# Shaping a minibinder for the loops of a PrcB-like protein

The binder covers a patch of loops on the protease stability complex PrcB-like protein from Flavobacteriaceae. This surface mixes hydrophobic side chains with exposed backbone, polar groups and an acidic aspartate.

Target sequence: MKAKIFTLLFISTIALFISCNNDDNSDIQSTEVNFTEIGKGALFGDGQEGISQSNLTITNTNDWKKLIAKMNSVNNVSNNFTETEINFNKFTIIAIFLEIKGGGWEIVTENVSENHNTISISTLETPFFTSVITQPFSIIKIPKTNKKIIVK

Starting binder, 71 residues: QKRGEEVEIFLNERDGDKRIKAVRALEPFFPEGTEVIIRFEDEKGNLWEEESEVKNGKFILKKQERLRKAQ

The predicted pose of the binder on its target:
């Protein structure tokens, strides 16, 4: 209990000093947003799904069903989603698609944060060992929002 | 007319980009609908088996399984 607790307290103290300075306070003012990762990984259709590199904000069932239909046009990708029925009165879907990549890559959403005008989404690219090209994607559900979405 | 041809390919290429290039060079030799089983070792030493189908002249991954963990 001793060494791990002392390390955590030290980190908290440093963050407080940064907050007091107020010269570069954008990171200090950000708060974490709870999110659900609906789906992650990559598309394996060699671009045949017809999905461009994009960050999509989805706010209704019709657009959500259209996205699912595109993603499922080659392989049954949504079979691995944690949920497919979304209450858009309470939630917003963010779908992140990278460009088609060689070498086998996936992405996952690592963190979601917000300030007063913006939601920031952090993704992590990881190797996916394969013999095919990939189109990495991550799809998350967040509380309903009208804020600007920025993917880092 | 085709009766579901099946081909097994063993790739001895640990680098992902080079492995994909090797597969790209093989694709033109296989007719539409061919089922292709590819086995390869990754950069960490895991052994993988991938089942793909030839669709529009490309190997479209259907399923992947790790046959052996890295040592």
């Amino acid at each position: 209990m001793k060494a791990k607790i002392f390390t955590l307290l030290f980190i908290s103290t440093i963050a407080l000093f940064i907050s007091c300075n107020n010269d570069d306070n954008s990171d200090i003012q950000s708060t974490e947003v709870n999110f659900t990762e609906i789906g992650k990984g990559a598309l394996f259709g060699d671009g045949q799904e017809g999905i461009s590199q994009s960050n999509l904000t989805i706010t209704n069932t019709n657009d959500w069903k259209k996205l699912i239909a595109k993603m499922n046009s080659v392989n049954n990708v949504s079979n691995n989603f944690t949920e497919t029925e979304i209450n858009f009165n309470k939630f917003t879907i963010i779908a992140i698609f990278l460009e088609i990549k060689g070498g086998g890559w996936e992405i996952v959403t690592e963190n979601v944060s917000e300030n007063h005008n913006t939601i920031s989404i952090s993704t992590l690219e990881t190797p996916f060992f394969t013999s095919v090209i990939t189109q990495p994607f991550s799809i998350i559900k967040i509380p309903k929002t009208n804020k600007k979405i920025i993917v880092k | 007319q085709k009766r579901g041809e099946e081909v097994e390919i063993f790739l001895n290429e640990r680098d992902g980009d080079k492995r994909i290039k090797a597969v790209r060079a093989l694709e033109p030799f296989f007719p539409e609908g061919t089922e292709v089983i590819i086995r390869f070792e990754d950069e960490k030493g895991n052994l993988w088996e991938e089942e793909s189908e030839v669709k529009n002249g490309k190997f479209i991954l259907k399923k992947q399984e790790r046959l052996r963990k890295a040592q």

The binder's first helix lies against target G103, S131 and D46. Its second and third strands meet target F129 to S131, and its fourth reaches target F44 and N75. All structures and outcomes here are computational predictions, not experimental measurements. Each mutant is built on and compared with the current lead, initially the starting binder.

## G16Q + S52L + K58R

What do larger side chains in the first helix and the third and fourth strands do?

Result: The mutant ranks higher and becomes the current lead. Where glycine only grazes the target, Q16 hydrogen-bonds to the backbone of target F128 and T130 and rests against F129. Binder L52 packs against target V132, and R58 adds a salt bridge to target D46. Any of these could contribute.

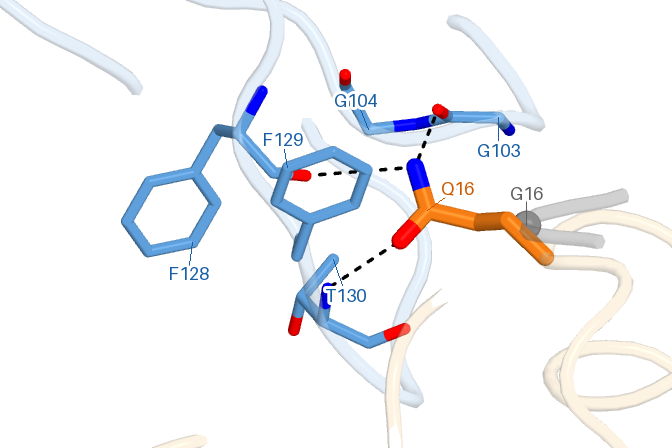
G16Q beside target G103, G104 and F128 to T130, with the old residue gray, the new orange and the target blue. Throughout, dashed lines are the polar contacts of just the one model drawn; only those that persist from model to model count as bonds in the text.

## R19Q + F40P + D42S + R58E

What if two arginines are replaced and the second strand takes proline and serine?

Result: The mutant ranks far lower, with no reliable binding position. In the current lead, R19, F40 and D42 meet target F129 to S131, and R58 pairs with target D46. Proline may distort the strand, and glutamate may repel that aspartate.

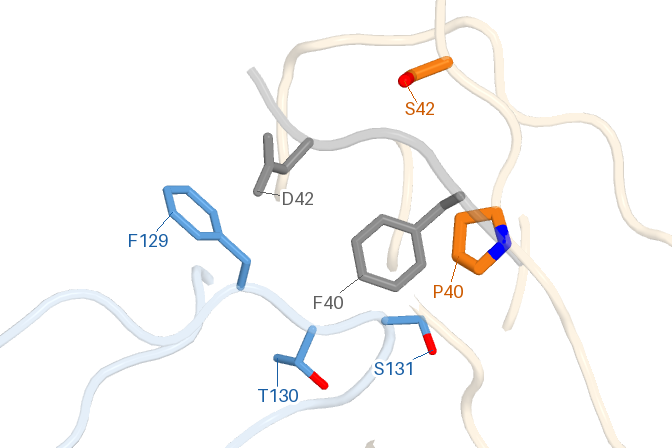
F40P + D42S overlaid on the lead's pose, near target F129, T130 and S131.

## F40L + N56D + F59M + I60L

How do three hydrophobic swaps and an acidic loop residue fare?

Result: The ranking is essentially unchanged, so the current lead stays. Binder L40 keeps target F129 but loses T130, and binder L60 keeps target G45 but loses V74. Binder D56 gives up the hydrogen bond to target Q48, while position 59 remains marginal. The lost contacts appear dispensable in this combination.

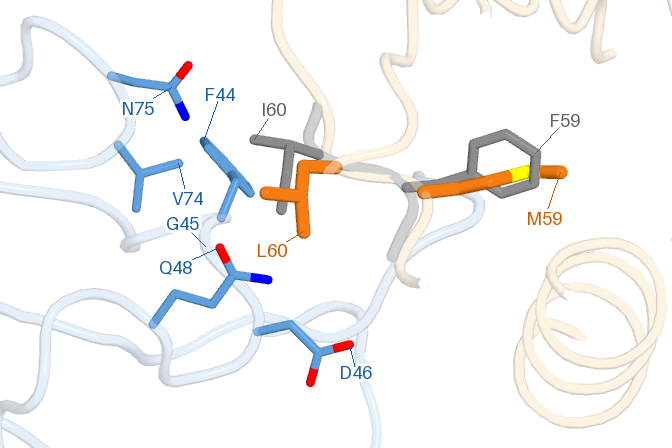
I60L + F59M near target F44, G45, V74 and N75.

## V23T + I38L + W48Y + K55L

What comes of a helix threonine alongside three strand substitutions?

Result: The modelled interface improves, and all four carry forward. Threonine resembles valine in size but has a hydroxyl, and binder T23 now hydrogen-bonds to the backbone of target S131. Binder L38 and Y48 turn glancing contacts into packing on target S131 and F129, respectively. Binder L55 keeps a backbone hydrogen bond to target Q48 and adds packing there. Their individual contributions are unresolved.

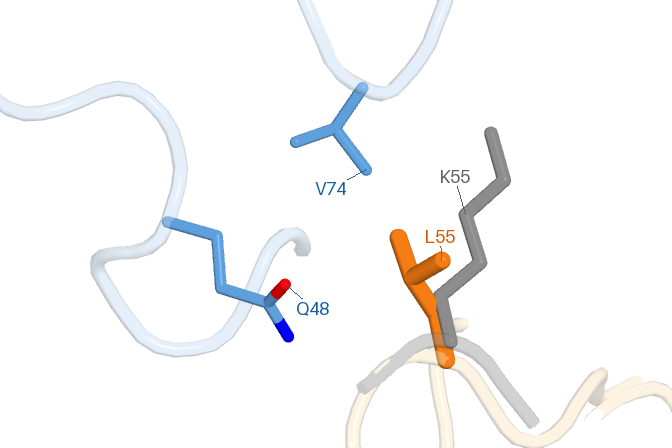
K55L beside target Q48 and V74.

## R24W + E50L + L52F + N56Q

What happens when two charged residues turn hydrophobic and two others grow?

Result: This combination ranks much lower and cannot be placed confidently on the target. It removes the side chains behind binder R24's salt bridge to target D46 and binder E50's hydrogen bonds to target T130 and S131. Hydrophobic bulk probably cannot replace those polar pairings.

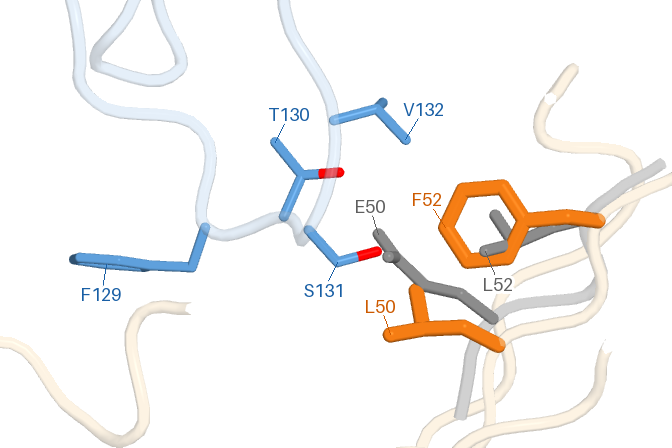
E50L + L52F overlaid on the lead's pose, near target F129 to V132.

## R24N

How does asparagine compare with arginine at this helix position?

Result: The substitution is expected to hurt greatly. Short, neutral N24 loses the salt bridge to target D46 and only brushes target I133. New backbone hydrogen bonds elsewhere do not compensate, suggesting that arginine's charge and reach matter.

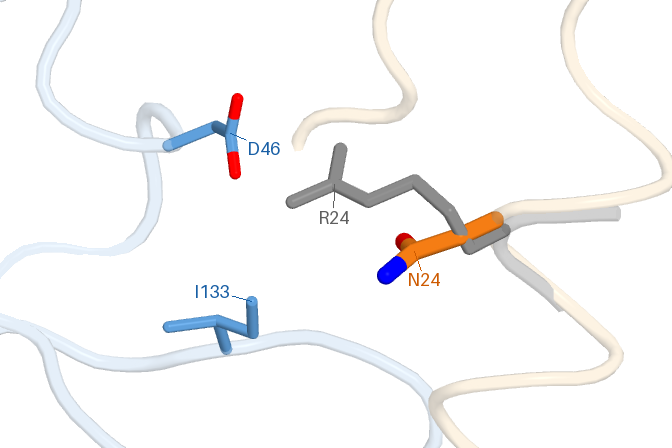
R24N with target D46 and I133.

## L61M

What does methionine do in the fourth strand?

Result: The mutant ranks about level and is not kept. Like leucine, M61 packs against target F44 and F128 and bonds through its backbone to target N75. It loses target V132 but gains a backbone hydrogen bond with F44, possibly an even trade.

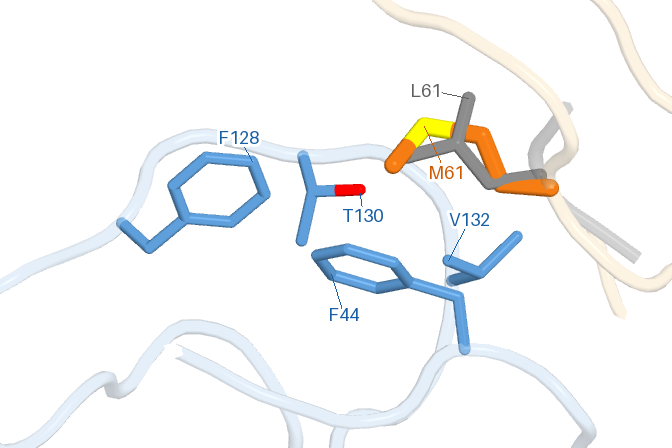
L61M among target F44, F128, T130 and V132.

## Q16R + R24K + L55R + L61F

How does the binder fare with extra positive charge and another aromatic ring?

Result: The modelled interface deteriorates sharply. Binder R16 reaches target W105 but loses glutamine's bonds to the backbone of target G104, F128 and T130. Binder R55 shifts from target Q48 to V74 and N75, while binder F61 and K62 lose their bonds to N75. Binder K24 retains the salt bridge, so that pairing alone seems insufficient.

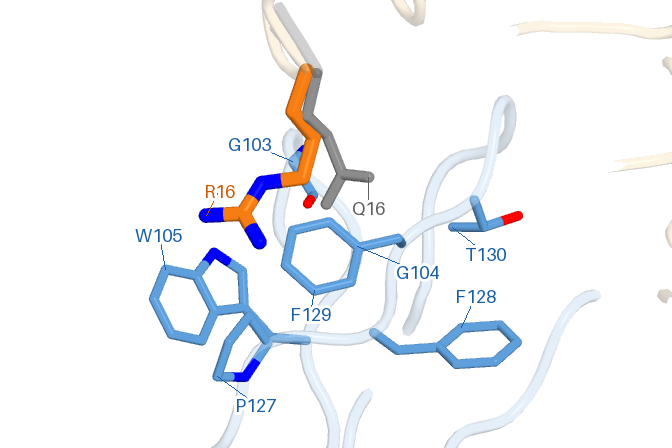
Q16R near target G103 to W105 and P127 to T130.

## R19H + R24H + E50Q + R58L

What if four charged residues become largely neutral?

Result: The mutant ranks far lower, and its placement is uncertain. It lacks the arginines that pair with target D46 and alters binder R19 and E50, which hydrogen-bond to the target's T130–S131 stretch. Disturbing both polar sites is a plausible cause.

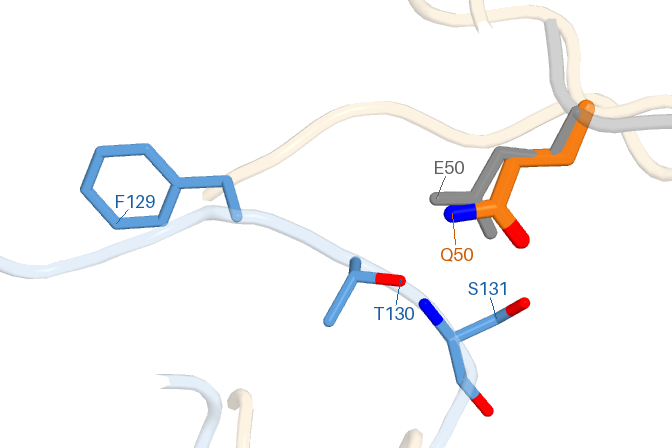
E50Q overlaid on the lead's pose, beside target F129, T130 and S131.

## Q16F

What does an aromatic ring do in place of the helix glutamine?

Result: This mutant ranks lower. F16 lies against target G103 and G104, but its ring cannot reproduce glutamine's hydrogen bonds to the target backbone. Exposed peptide groups probably suit an amide better.

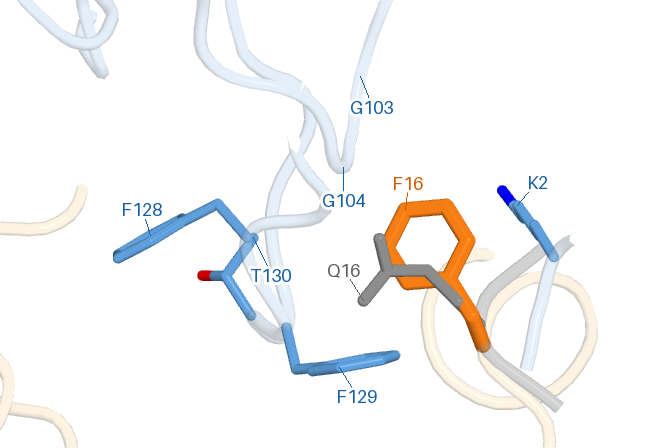
Q16F with target G103, G104 and F128 to T130.

## R19I

What does isoleucine do in place of a helix arginine?

Result: The substitution is expected to help and joins the current lead. I19 gives up arginine's hydrogen bond to the backbone of target T130, keeps contact with S131 and adds packing against F129. Covering that ring with a nonpolar side chain may outweigh the losses, which include binder Q16's bonds to target G104 and F128.

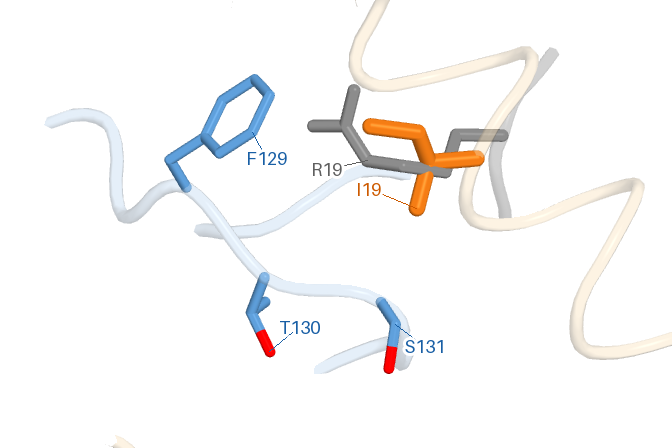
R19I beside target F129, T130 and S131.

## R14L + Y48V + R58H + L61V

What follows from smaller side chains in a loop and two strands?

Result: A much lower ranking follows. Binder V48 loses tyrosine's packing on target F129, and binder H58 touches target D46 without a salt bridge. Binder V61 keeps leucine's partners, and position 14 stays peripheral. The lost contacts may matter, but so may valine's shape.

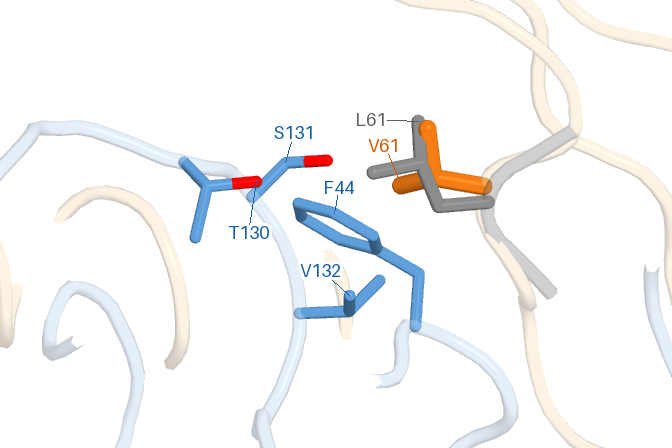
L61V near target F44 and T130 to V132, with the old binder overlaid on the new pose.

## L61I

How does leucine's isomer fare in the fourth strand?

Result: It ranks far lower. I61 still packs against target F44 and V132, keeps the backbone bond to N75 and adds one with F44. The contacts do not explain the drop. Branching next to the backbone, which leucine and methionine lack, may fit poorly here.

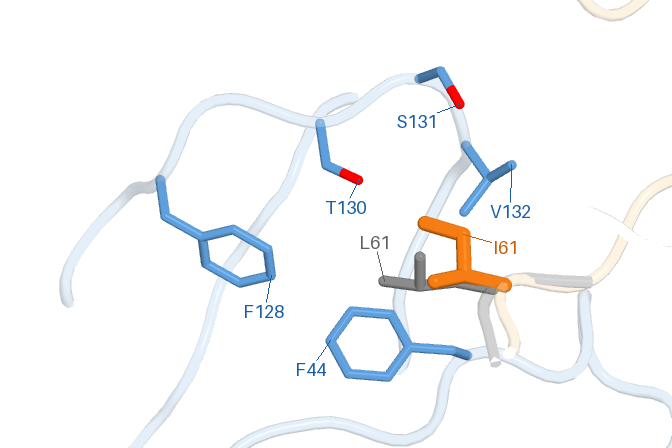
L61I among target F44, F128 and T130 to V132.

## I20M + E41M + Y48F + L61I

What if that isoleucine comes with two methionines and a phenylalanine?

Result: Together they are expected to hurt substantially. Binder M20 extends its packing to target G102 and I133, while binder positions 41, 48 and 61 keep their partners. Binder T23 loses its hydrogen bond to target S131. L61I could account for the decline by itself, leaving the others hard to judge.

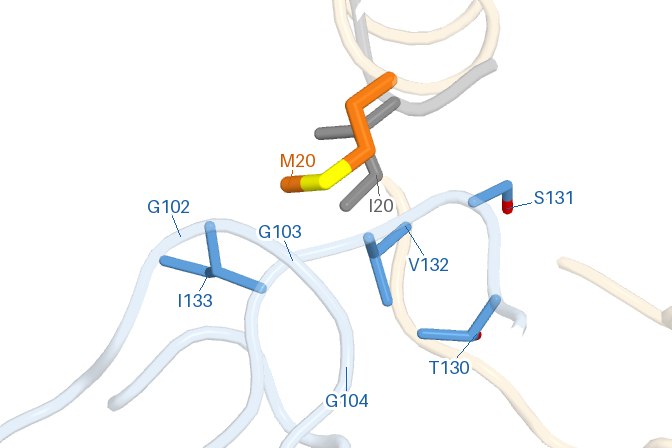
I20M between target G102 to G104 and T130 to I133.

## Q16Y + F40L + E50T + L52W

What happens when two positions become aromatic and two shrink?

Result: The mutant ranks far below the current lead, and no dependable pose emerges. Threonine may be too short to reproduce binder E50's bonds to target T130 and S131. Tyrosine also replaces the amide of Q16, which bonds to the backbone of target T130.

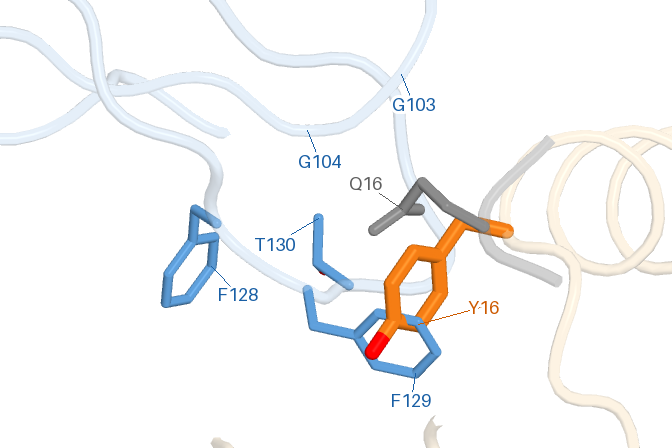
Q16Y overlaid on the lead's pose, near target G103, G104 and F128 to T130.

## E50G + F59S + I60S

What is the effect of trimming three strand side chains?

Result: The ranking is much lower, with the binding position unresolved. Glycine removes binder E50's hydrogen-bonding carboxylate, and serine replaces I60, which covers target G45 and V74. Binder F59 scarcely meets the target, so any effect there may act through the fold.

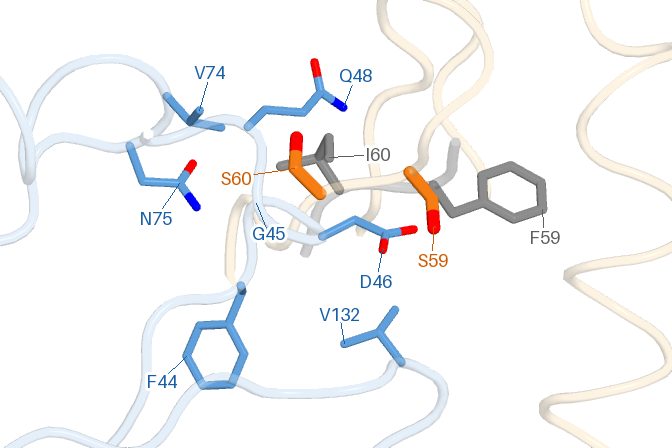
I60S + F59S overlaid on the lead's pose, near target F44, G45, V74 and V132.

## E41P + L52A + I60V

How do a strand proline and two smaller hydrophobic residues fare?

Result: The modelled interface deteriorates greatly. Binder A52 loses leucine's light touch on target S131 and V132, and binder V60 keeps target G45 but loses V74. These modest losses hardly explain the drop, and proline may also disturb the second strand.

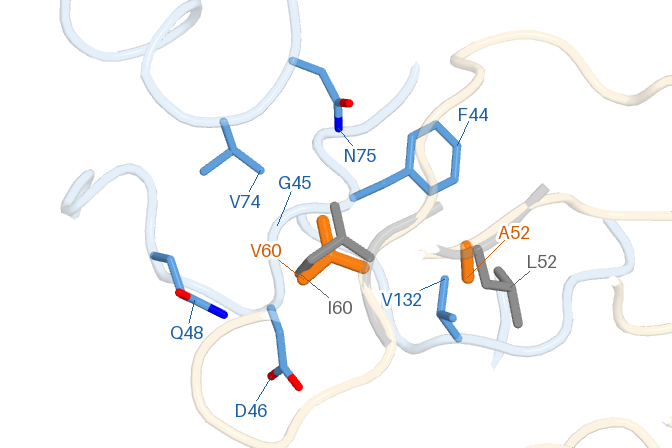
I60V + L52A near target F44, G45, V74 and V132.

## The final design and what this target wants

The best design is the lead reached with R19I, which ranks far higher than the start. It carries G16Q + R19I + V23T + I38L + W48Y + S52L + K55L + K58R, and its interface is predicted with confidence.

Final sequence: QKRGEEVEIFLNERDQDKIIKATRALEPFFPEGTEVILRFEDEKGNLYEEELEVLNGRFILKKQERLRKAQ

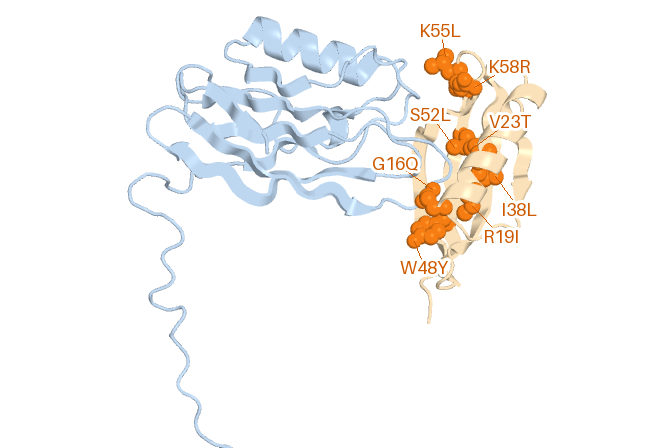
The final complex, with the target pale blue, the binder pale orange and side chains that differ from the start as orange spheres.

The predictions favor a binder that surrounds target F129 with nonpolar and aromatic side chains, here I19, F40 and Y48, while Q16, T23 and E50 hydrogen-bond to the target's T130–S131 stretch. Near target D46, they favor long positive side chains, binder R24 and R58. Along the fourth strand, they favor hydrophobic residues, with I60 over target G45 and V74 and leucine or methionine at binder position 61 against target F44.

Single substitutions argue against phenylalanine at binder position 16, asparagine at 24 and isoleucine at 61. Combined substitutions suggest, less firmly, avoiding strand prolines and the loss of binder E50 or R58.